# Side-chain replacements in a nanobody against glycine cleavage system H protein

A lone tyrosine stands out in this site on glycine cleavage system H protein, the target. It lies on a strand near acidic and small nonpolar residues, while a C-terminal helix offers another, largely hydrophobic surface.

Target sequence: MTTMYTPDHEWINIEDHEAATVGITLHAQDALGDVVFVDLPEVGRSFKKGEVAGVVESVKAAADIYMPVSGEVVEVNEALRADPSLANSDPLGNGWFFKVHVADMAEFEQLMDGPAYDVLVKNG

Starting nanobody sequence: QWQLVESGGGLVQAGGSLRLSCTASGFTISDKMPAWYRQTAGNEREWVAFITTDGETGYAKSVKGRFTISRDNAKNTVYLQMNSLKPEDTAVYYCATENDPRGVIHINYYWGQGTPVTVSS

Predicted complex (target, then binder):
């Protein structure tokens, strides 16, 4: 299991036998405050890395969710759509946003690892 | 006005080295967390390295151990020392820094013009 990060505070995690899972980090949900709405991508749609795949809206702000790697969306978290507060209470677990079939593993390997991301958020 | 100017790119054989420079004007680089990105034809920019205000660094997996980011605050300049270069490192290299990181979760980057690097086999 490997988790990588973007400078836009998305995480993406791959387990050996699964599509990659995408969500927002603990830092992102803390900065956003209470999440009240999520706009998740359509299952079956393909995105390029950096393309807007969704929106998260809190009481303070709205932010785009950028696709961390190129790929096809294969699942969305309907529980999160029904209860956006999962993004606050369990952002790294049950608050996941969507799953993607990764088109290019090189894009995944070029993202920030945990130590690099920790340095970024400690100084941000 | 803010300006970032990259230099030091060029043609080099595989296994060789290059040092890229990025000189800032209109602002103080020591107050920022500058980064290097690179872009190959037909692809999006990809992160290479950053350096924090405290001097801590982060590197992409593909360059860790080969590239070193550093800065000289007296010269308002950020460097990328690139060693053991591979053909896969061929790209346009961009210097970037955060424009306004507060109140928003996304980093709005200010970008230089880029300096092309070609690594021949």
């Amino acid at each position: 299991m490997t988790t990588m990060y973007t400078p836009d505070h998305e995480w993406i995690n791959i387990e050996d036998h699964e599509a990659a899972t995408v969500g927002i980090t603990l830092h992102a949900q803390d900065a956003l405050g209470d999440v009240v709405f999520v706009d998740l991508p359509e299952v079956g749609r393909s995105f390029k890395k950096g393309e807007v795949a969704g929106v998260v809206e809190s009481v303070k702000a709205a932010a785009d969710i950028y696709m961390p790697v190129s790929g096809e969306v294969v699942e969305v978290n309907e529980a999160l759509r029904a209860d956006p507060s999962l993004a606050n209470s369990d952002p790294l677990g049950n608050g996941w946003f969507f799953k993607v079939h990764v088109a290019d593993m090189a894009e995944f390997e070029q993202l920030m690892d945990g130590p690099a991301y920790d340095v970024l958020v400690k100084n941000g | 006005q803010w300006q970032l100017v990259e230099s030091g790119g060029g043609l080099v054989q595989a296994g060789g080295s290059l040092r890229l420079s990025c000189t800032a004007s209109g602002f103080t680089i020591s107050d920022k967390m500058p980064a290097w990105y690179r872009q190959t034809a037909g692809n999006e920019r990809e992160w290479v390295a950053f350096i924090t205000t405290d001097g801590e660094t982060g590197y992409a997996k593909s360059v860790k151990g080969r590239f070193t980011i550093s800065r000289d605050n007296a010269k308002n300049t950020v460097y990328l020392q690139m060693n053991s270069l591979k053909p896969e490192d061929t790209a346009v290299y961009y210097c970037a820094t955060e424009n306004d990181p507060r109140g928003v979760i996304h980093i709005n980057y200010y970008w230089g013009q880029g300096t092309p690097v070609t690594v021949s086999s």

Numbering is sequential along each chain and follows no antibody scheme. All structures and outcomes are computed, with each verdict resting on a model's rating of the interface instead of an experiment.

At the start, the binder's CDR3 loop reaches target Tyr66, Asp8 and Leu32, while CDR1, CDR2 and the adjoining framework cover the target's C-terminal region. Each step is compared with the reference, the best design up to that point.

## 1. Proline in place of Thr53

Proline in place of Thr53, in the binder's CDR2, is computed to be favorable and enters the reference. Both residues only graze target Asn123, so the contacts do not explain the gain. Proline restricts the backbone and may steady a useful loop shape.

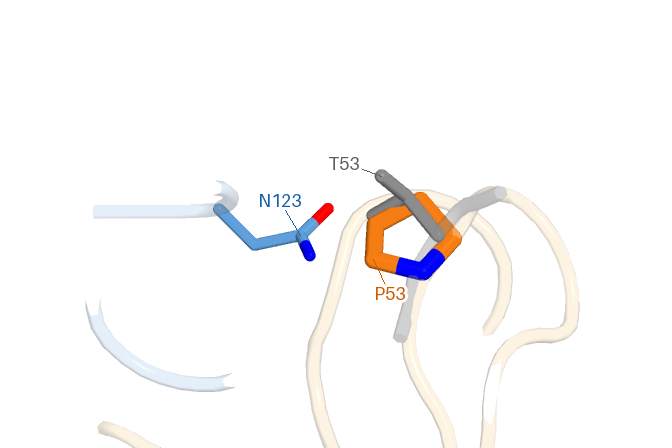
Proline (new, orange) in place of binder Thr53 (old, gray), with target Asn123 in blue. In every panel, a dashed line is a polar contact in that particular model; the discussion ignores those that don't recur across predictions.

## 2. Tryptophan in place of Ile107

With tryptophan in place of Ile107 in CDR3, the binder ranks far worse, and isoleucine stays. Isoleucine lightly brushes target Pro7, Asp8 and Leu120, whereas the variant cannot be placed reliably on the target. The indole ring may be too bulky for this margin of the interface.

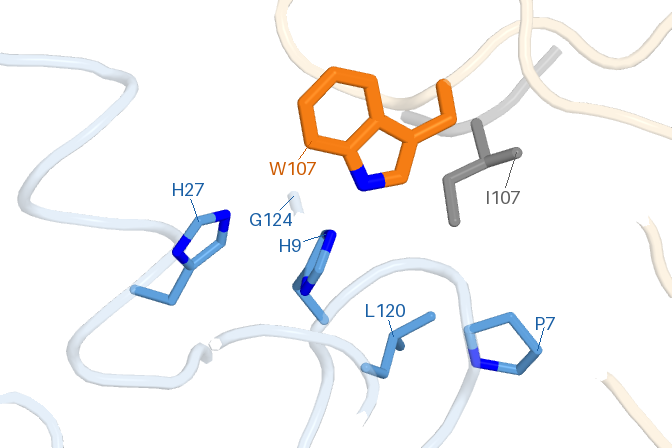
Tryptophan in place of binder Ile107, with target Pro7, His9, His27, Leu120 and Gly124.

## 3. Phenylalanine in place of Tyr109

Phenylalanine in place of Tyr109, in the binder's CDR3, brings a large predicted loss and is dropped. Tyrosine makes only glancing contact with target Pro7, yet removing its hydroxyl leaves the arrangement of the complex uncertain. So slight a contact does not account for the result; the hydroxyl might instead support the nanobody's own structure.

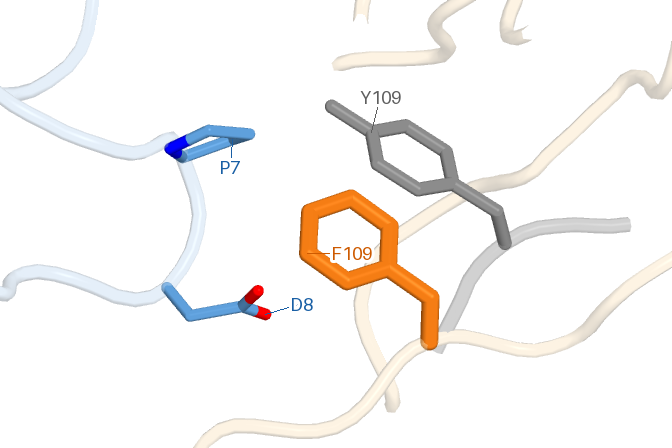
Phenylalanine in place of binder Tyr109, with target Pro7 and Asp8.

## 4. Asparagine in place of Thr52

With asparagine in place of Thr52 in the binder's CDR2, predicted affinity decreases sharply, so the reference stands. Threonine rests against Asn123 on the target's helix, and the variant has no dependable modelled position. Asparagine is more polar and lacks threonine's methyl group and beta branch, which may be what this spot requires.

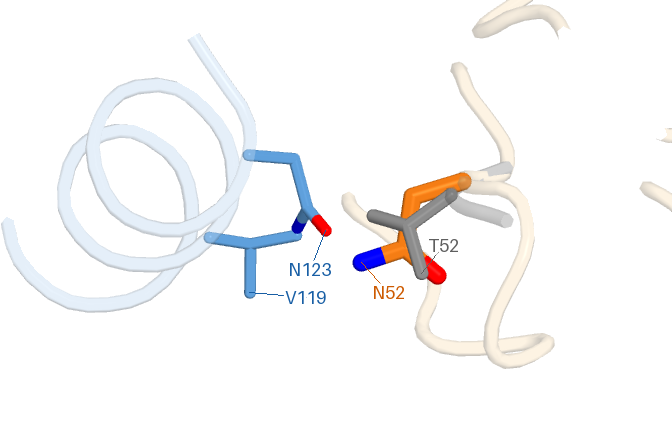
Asparagine in place of binder Thr52, with target Val119 and Asn123.

## 5. Threonine in place of Glu56

Threonine in place of Glu56, in the binder's CDR2, is far inferior by the score and is not kept. Glutamate lies along target Val119 and forms a salt bridge with target Lys122. The variant yields no trustworthy complex, plausibly because threonine has neither the reach nor the charge to pair with the lysine.

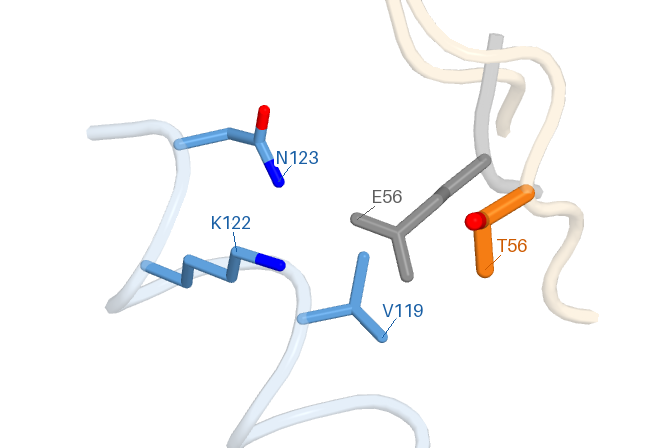
Threonine in place of binder Glu56, with target Val119, Lys122 and Asn123.

## 6. Tyrosine in place of Glu56

Tyrosine in place of binder Glu56 is computed to be strongly unfavorable, and glutamate remains. A ring could in principle cover target Val119, but it cannot reproduce the salt bridge to target Lys122, and the binder's placement becomes unreliable. Losses with both a small and a large neutral residue suggest that the charge matters.

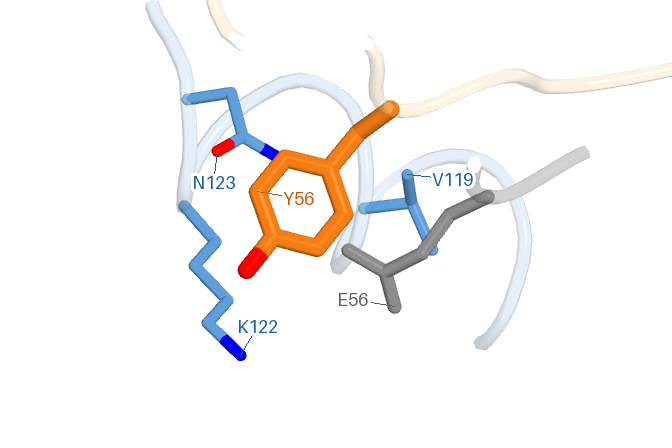
Tyrosine in place of binder Glu56, with target Val119, Lys122 and Asn123.

## 7. Tryptophan in place of Glu56, isoleucine in place of His106

A binder with tryptophan in place of Glu56 and isoleucine in place of His106 ranks far worse, and neither replacement is retained. In the reference, His106 of CDR3 sits against target Asp8 and Tyr66 and hydrogen-bonds to Asp8 and the backbone of target Asp64. Isoleucine cannot make those bonds, and tryptophan removes the charge facing target Lys122. No reliable complex emerges, and either replacement could be responsible.

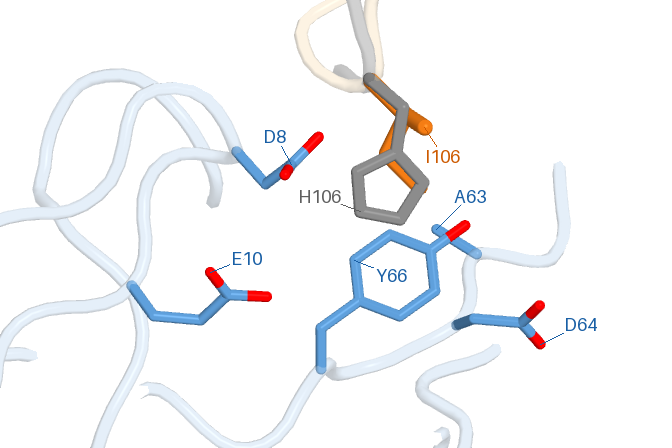
Isoleucine in place of binder His106, laid onto the earlier design's pose, with target Asp8, Glu10, Ala63, Asp64 and Tyr66.

## 8. Serine in place of Asp54, leucine in place of His106

Serine in place of binder Asp54, together with leucine in place of His106, gives a large predicted loss; both are discarded. Asp54 in CDR2 only skims target Asn123 in the reference, whereas His106 hydrogen-bonds to target Asp8 and Asp64. The variant's position is uncertain. Loss of the histidine's bonds seems the likelier cause, although this step does not isolate it.

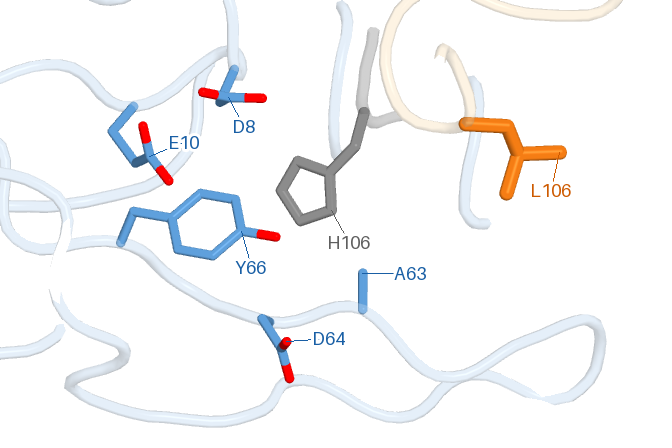
Leucine in place of binder His106, laid onto the earlier design's pose, with target Asp8, Glu10, Ala63, Asp64 and Tyr66.

## 9. Tyrosine in place of Val104

With tyrosine in place of Val104 in the binder's CDR3, predicted affinity decreases greatly, leaving the reference unchanged. Valine fits against a nonpolar patch made of target Ala31, Leu32 and Ala61. The variant finds no convincing fit, perhaps because a long ring with a polar tip cannot be accommodated so close to the target.

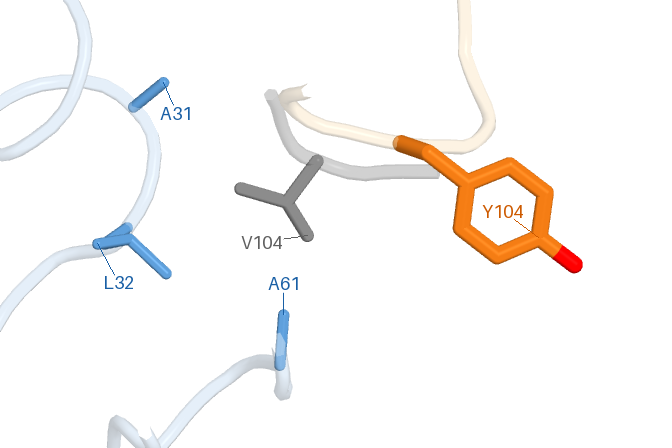
Tyrosine in place of binder Val104, with target Ala31, Leu32 and Ala61.

## 10. Phenylalanine in place of His106

Phenylalanine in place of binder His106 is far inferior by the score, and histidine is kept. Phenylalanine preserves a flat ring that could meet target Tyr66, but it gives up the hydrogen bonds to target Asp8 and the Asp64 backbone. This replacement alone is enough to make the complex uncertain, which suggests that histidine's ring nitrogens supply something that aromatic shape cannot.

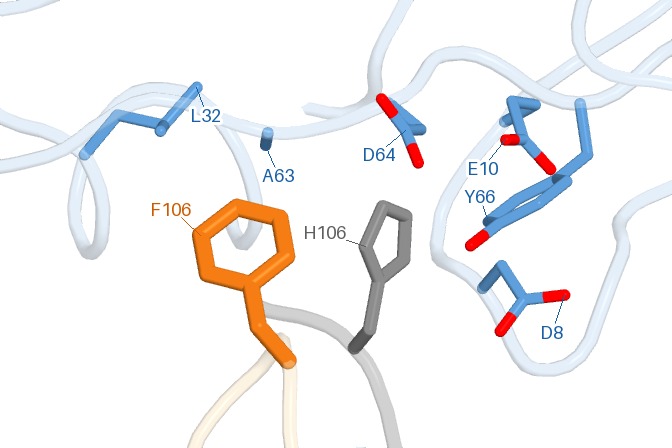
Phenylalanine in place of binder His106, with target Asp8, Glu10, Leu32, Ala63, Asp64 and Tyr66.

## 11. Isoleucine in place of Thr52, alanine in place of Gly58

With isoleucine in place of Thr52 and alanine in place of Gly58, both in the binder's CDR2, predicted affinity increases, and the pair joins the reference. Ile52 keeps threonine's contact with target Asn123 and also reaches Val119. Gly58 has no consistent partner, whereas Ala58 meets target Ala116, which binder Phe50 ceases to contact. Added nonpolar surface against the helix is a reasonable explanation, but neither replacement can be credited alone.

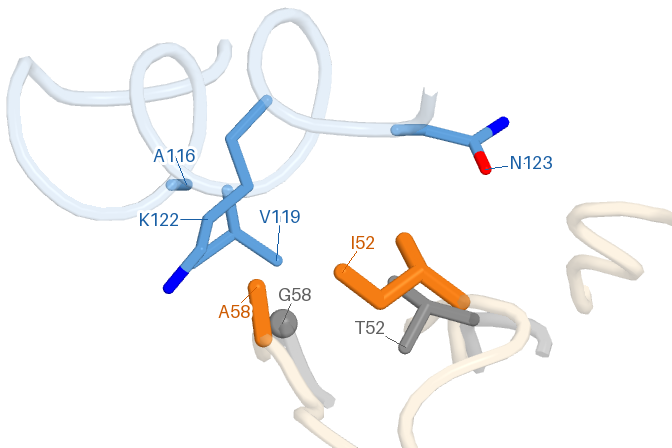
Isoleucine in place of binder Thr52 and alanine in place of Gly58, with target Ala116, Val119, Lys122 and Asn123.

## 12. Valine in place of Ala58, tyrosine in place of His106

Valine in place of binder Ala58, combined with tyrosine in place of His106, is computed to be strongly unfavorable and is set aside. Val58 adds target Val119 to the existing Ala116 contact. Tyr106 holds no stable contact, where histidine engages target Tyr66 and the Asp64 backbone.

The whole binder also shifts. Its Gly42 gains a backbone hydrogen bond to target Lys48, and its Glu44 and Trp47 meet target Gly50 and Pro7, respectively. Meanwhile, binder Glu46, Trp47 and Phe50 lose their respective contacts with target Gln110, Ala116 and Val119. Step 10 points to the missing histidine as a cause, though valine may contribute.

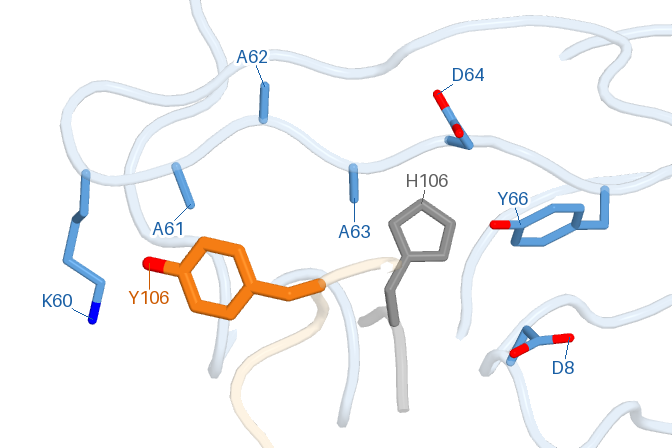
Tyrosine in place of binder His106, with target residues including Asp8, Ala63, Asp64 and Tyr66.

## 13. Asparagine in place of Ile105

Asparagine in place of Ile105, in the binder's CDR3, ranks worse and is not adopted. Isoleucine nestles among target Ala28, Leu32 and Ala63, while asparagine only brushes target His9 and Ala63. Binder His106 also loses its hydrogen bond to the backbone of target Asp64. A polar amide probably suits this hydrophobic patch poorly and loosens the neighboring part of the loop.

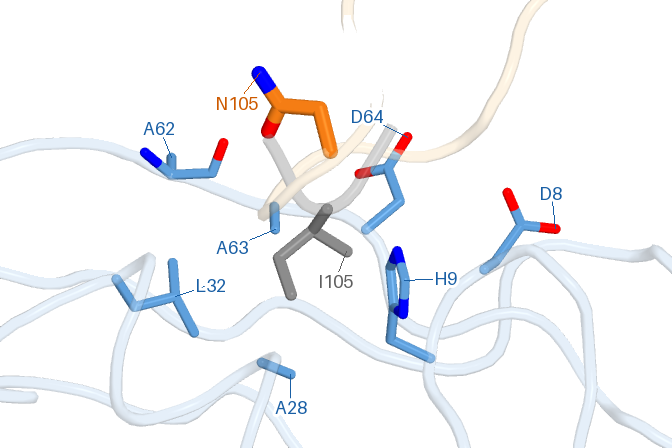
Asparagine in place of binder Ile105, with target residues including His9, Ala28, Leu32, Ala63 and Asp64.

## 14. Proline in place of Val104

Proline in place of binder Val104 gives a predicted gain and is carried forward. In the current reference, valine only grazes target Ala31, whereas proline sits against target Leu32 and Ala61. Binder Arg102 also gains a hydrogen bond to target Tyr66. The compact ring may both fit this nonpolar patch and hold CDR3 in a suitable shape, in contrast to the bulky tyrosine of step 9.

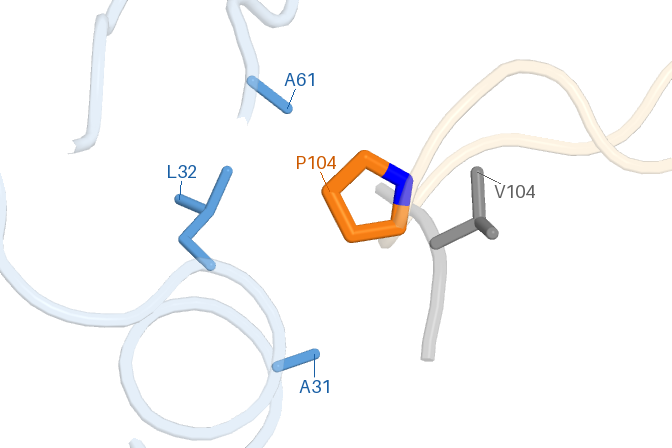
Proline in place of binder Val104, with target Ala31, Leu32 and Ala61.

## 15. Tyrosine in place of Phe50

Tyrosine in place of Phe50, in the binder's CDR2, is far inferior by the score, so phenylalanine stays. Both rings lie against target Met112, Val119 and Leu120, and tyrosine adds hydrogen bonds to the backbone of target Ala116 and Leu120. These contacts do not explain the loss. One possibility is that burying a hydroxyl in a hydrophobic area costs more than the new bonds return.

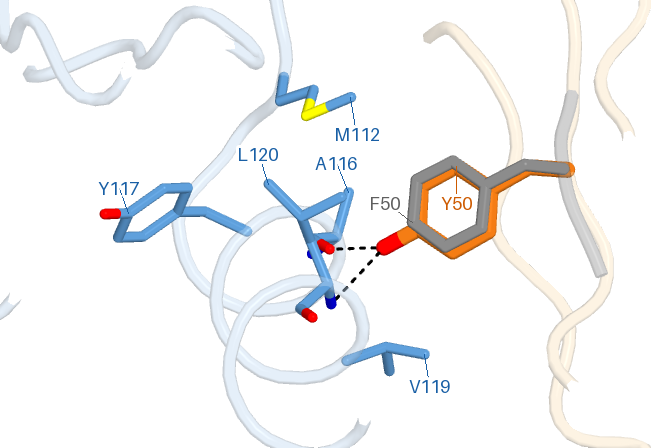
Tyrosine in place of binder Phe50, with target Met112, Ala116, Tyr117, Val119 and Leu120.

## 16. Arginine in place of Tyr109

With arginine in place of binder Tyr109, predicted affinity decreases steeply, and the reference is retained. Arginine exchanges a faint contact with target Pro7 for a salt bridge with target Asp8. However, binder His106 loses its hydrogen bond to that aspartate, binder Arg102 loses its bond to target Tyr66, and a salt bridge between binder Asp54 and target Lys122 disappears. Arginine may compete with histidine for Asp8, although step 3 suggests that losing tyrosine is costly in itself.

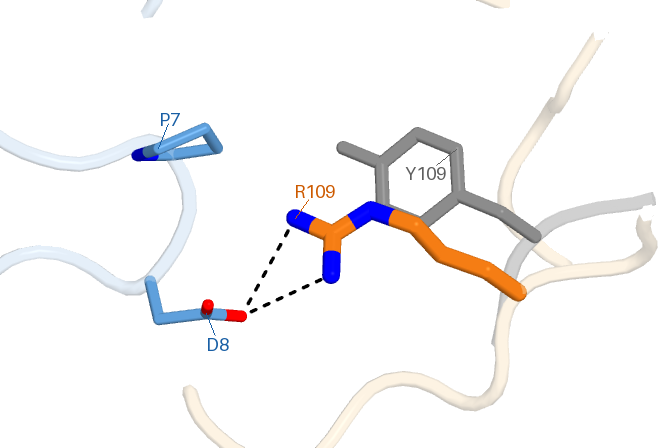
Arginine in place of binder Tyr109, with target Pro7 and Asp8.

## 17. Leucine in place of Ile107

Leucine in place of binder Ile107 is computed to be about neutral, and the reference keeps isoleucine. Neither residue makes lasting contact with the target at this stage. The position appears to tolerate an aliphatic side chain of similar size, though not the much larger tryptophan of step 2.

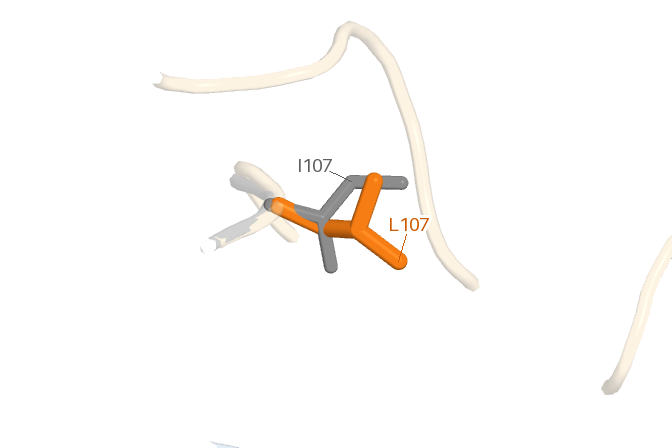
Leucine in place of binder Ile107, with no target residue near enough to be drawn.

## 18. Tyrosine in place of Pro104, histidine in place of Tyr109

A binder with tyrosine in place of Pro104 and histidine in place of Tyr109 ranks far worse, and neither replacement is kept. Proline's fit against target Leu32 and Ala61 gives way to marginal contact with target His9 and Ala31, and His109 lacks tyrosine's light touch on target Pro7. Binder Arg102 loses its hydrogen bond to target Tyr66, and binder His106 disengages from target Asp8. Both positions prove sensitive in earlier steps, so the loss cannot be assigned to just one.

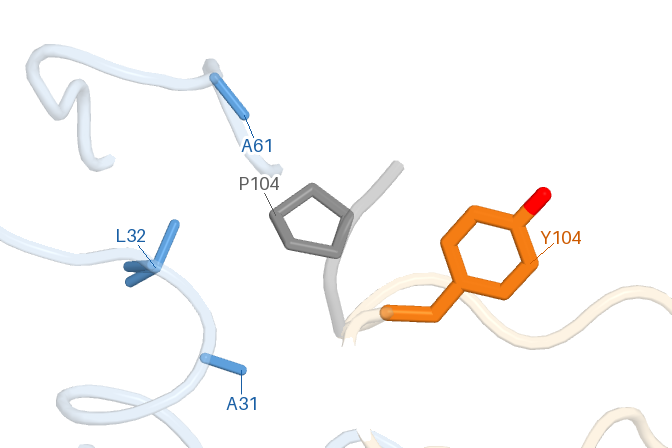
Tyrosine in place of binder Pro104, with target Ala31, Leu32 and Ala61.

## The best design and what the target favors

The best design is the reference set in step 14, and it ranks far better than the start. It carries isoleucine in place of Thr52, proline in place of Thr53, alanine in place of Gly58 and proline in place of Val104. Its interface is predicted with confidence, although real binding is untested.

Final nanobody sequence: QWQLVESGGGLVQAGGSLRLSCTASGFTISDKMPAWYRQTAGNEREWVAFIIPDGETAYAKSVKGRFTISRDNAKNTVYLQMNSLKPEDTAVYYCATENDPRGPIHINYYWGQGTPVTVSS

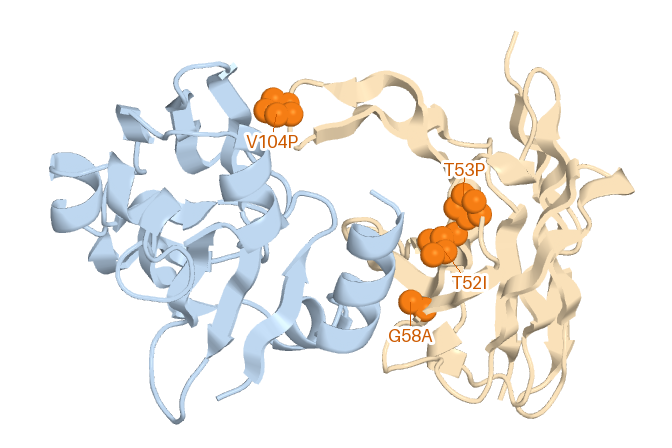
The whole final complex, with the target in pale blue, the binder in pale orange and side chains that differ from the start as orange spheres.

In CDR3, the predictions favor histidine at binder position 106, where it lies against target Tyr66 and hydrogen-bonds to target Asp8 and the Asp64 backbone. Beside it, they favor a compact proline at 104 and a hydrophobic isoleucine at 105 for the patch around target Leu32, with binder Arg102 bonding to Tyr66.

Along the target's C-terminal helix, they favor a nonpolar ring at binder position 50 and an acidic side chain at 56, facing target Lys122. Binder Pro53 is also preferred, as are Ile52 and Ala58 taken together. Binder Met33 and Trp47 add hydrophobic contact, and Lys64 pairs with target Asp113, but no step tests these positions.

The predictions weigh against bulky rings at binder positions 104 and 107, polar amides at 52 and 105, a hydroxyl on the ring at 50, and neutral residues at 56. They also favor leaving His106 and Tyr109 in place, the latter despite its minimal contact. An added hydrogen bond or salt bridge is no assurance of a predicted gain, so each is best judged by its effect on the whole interface.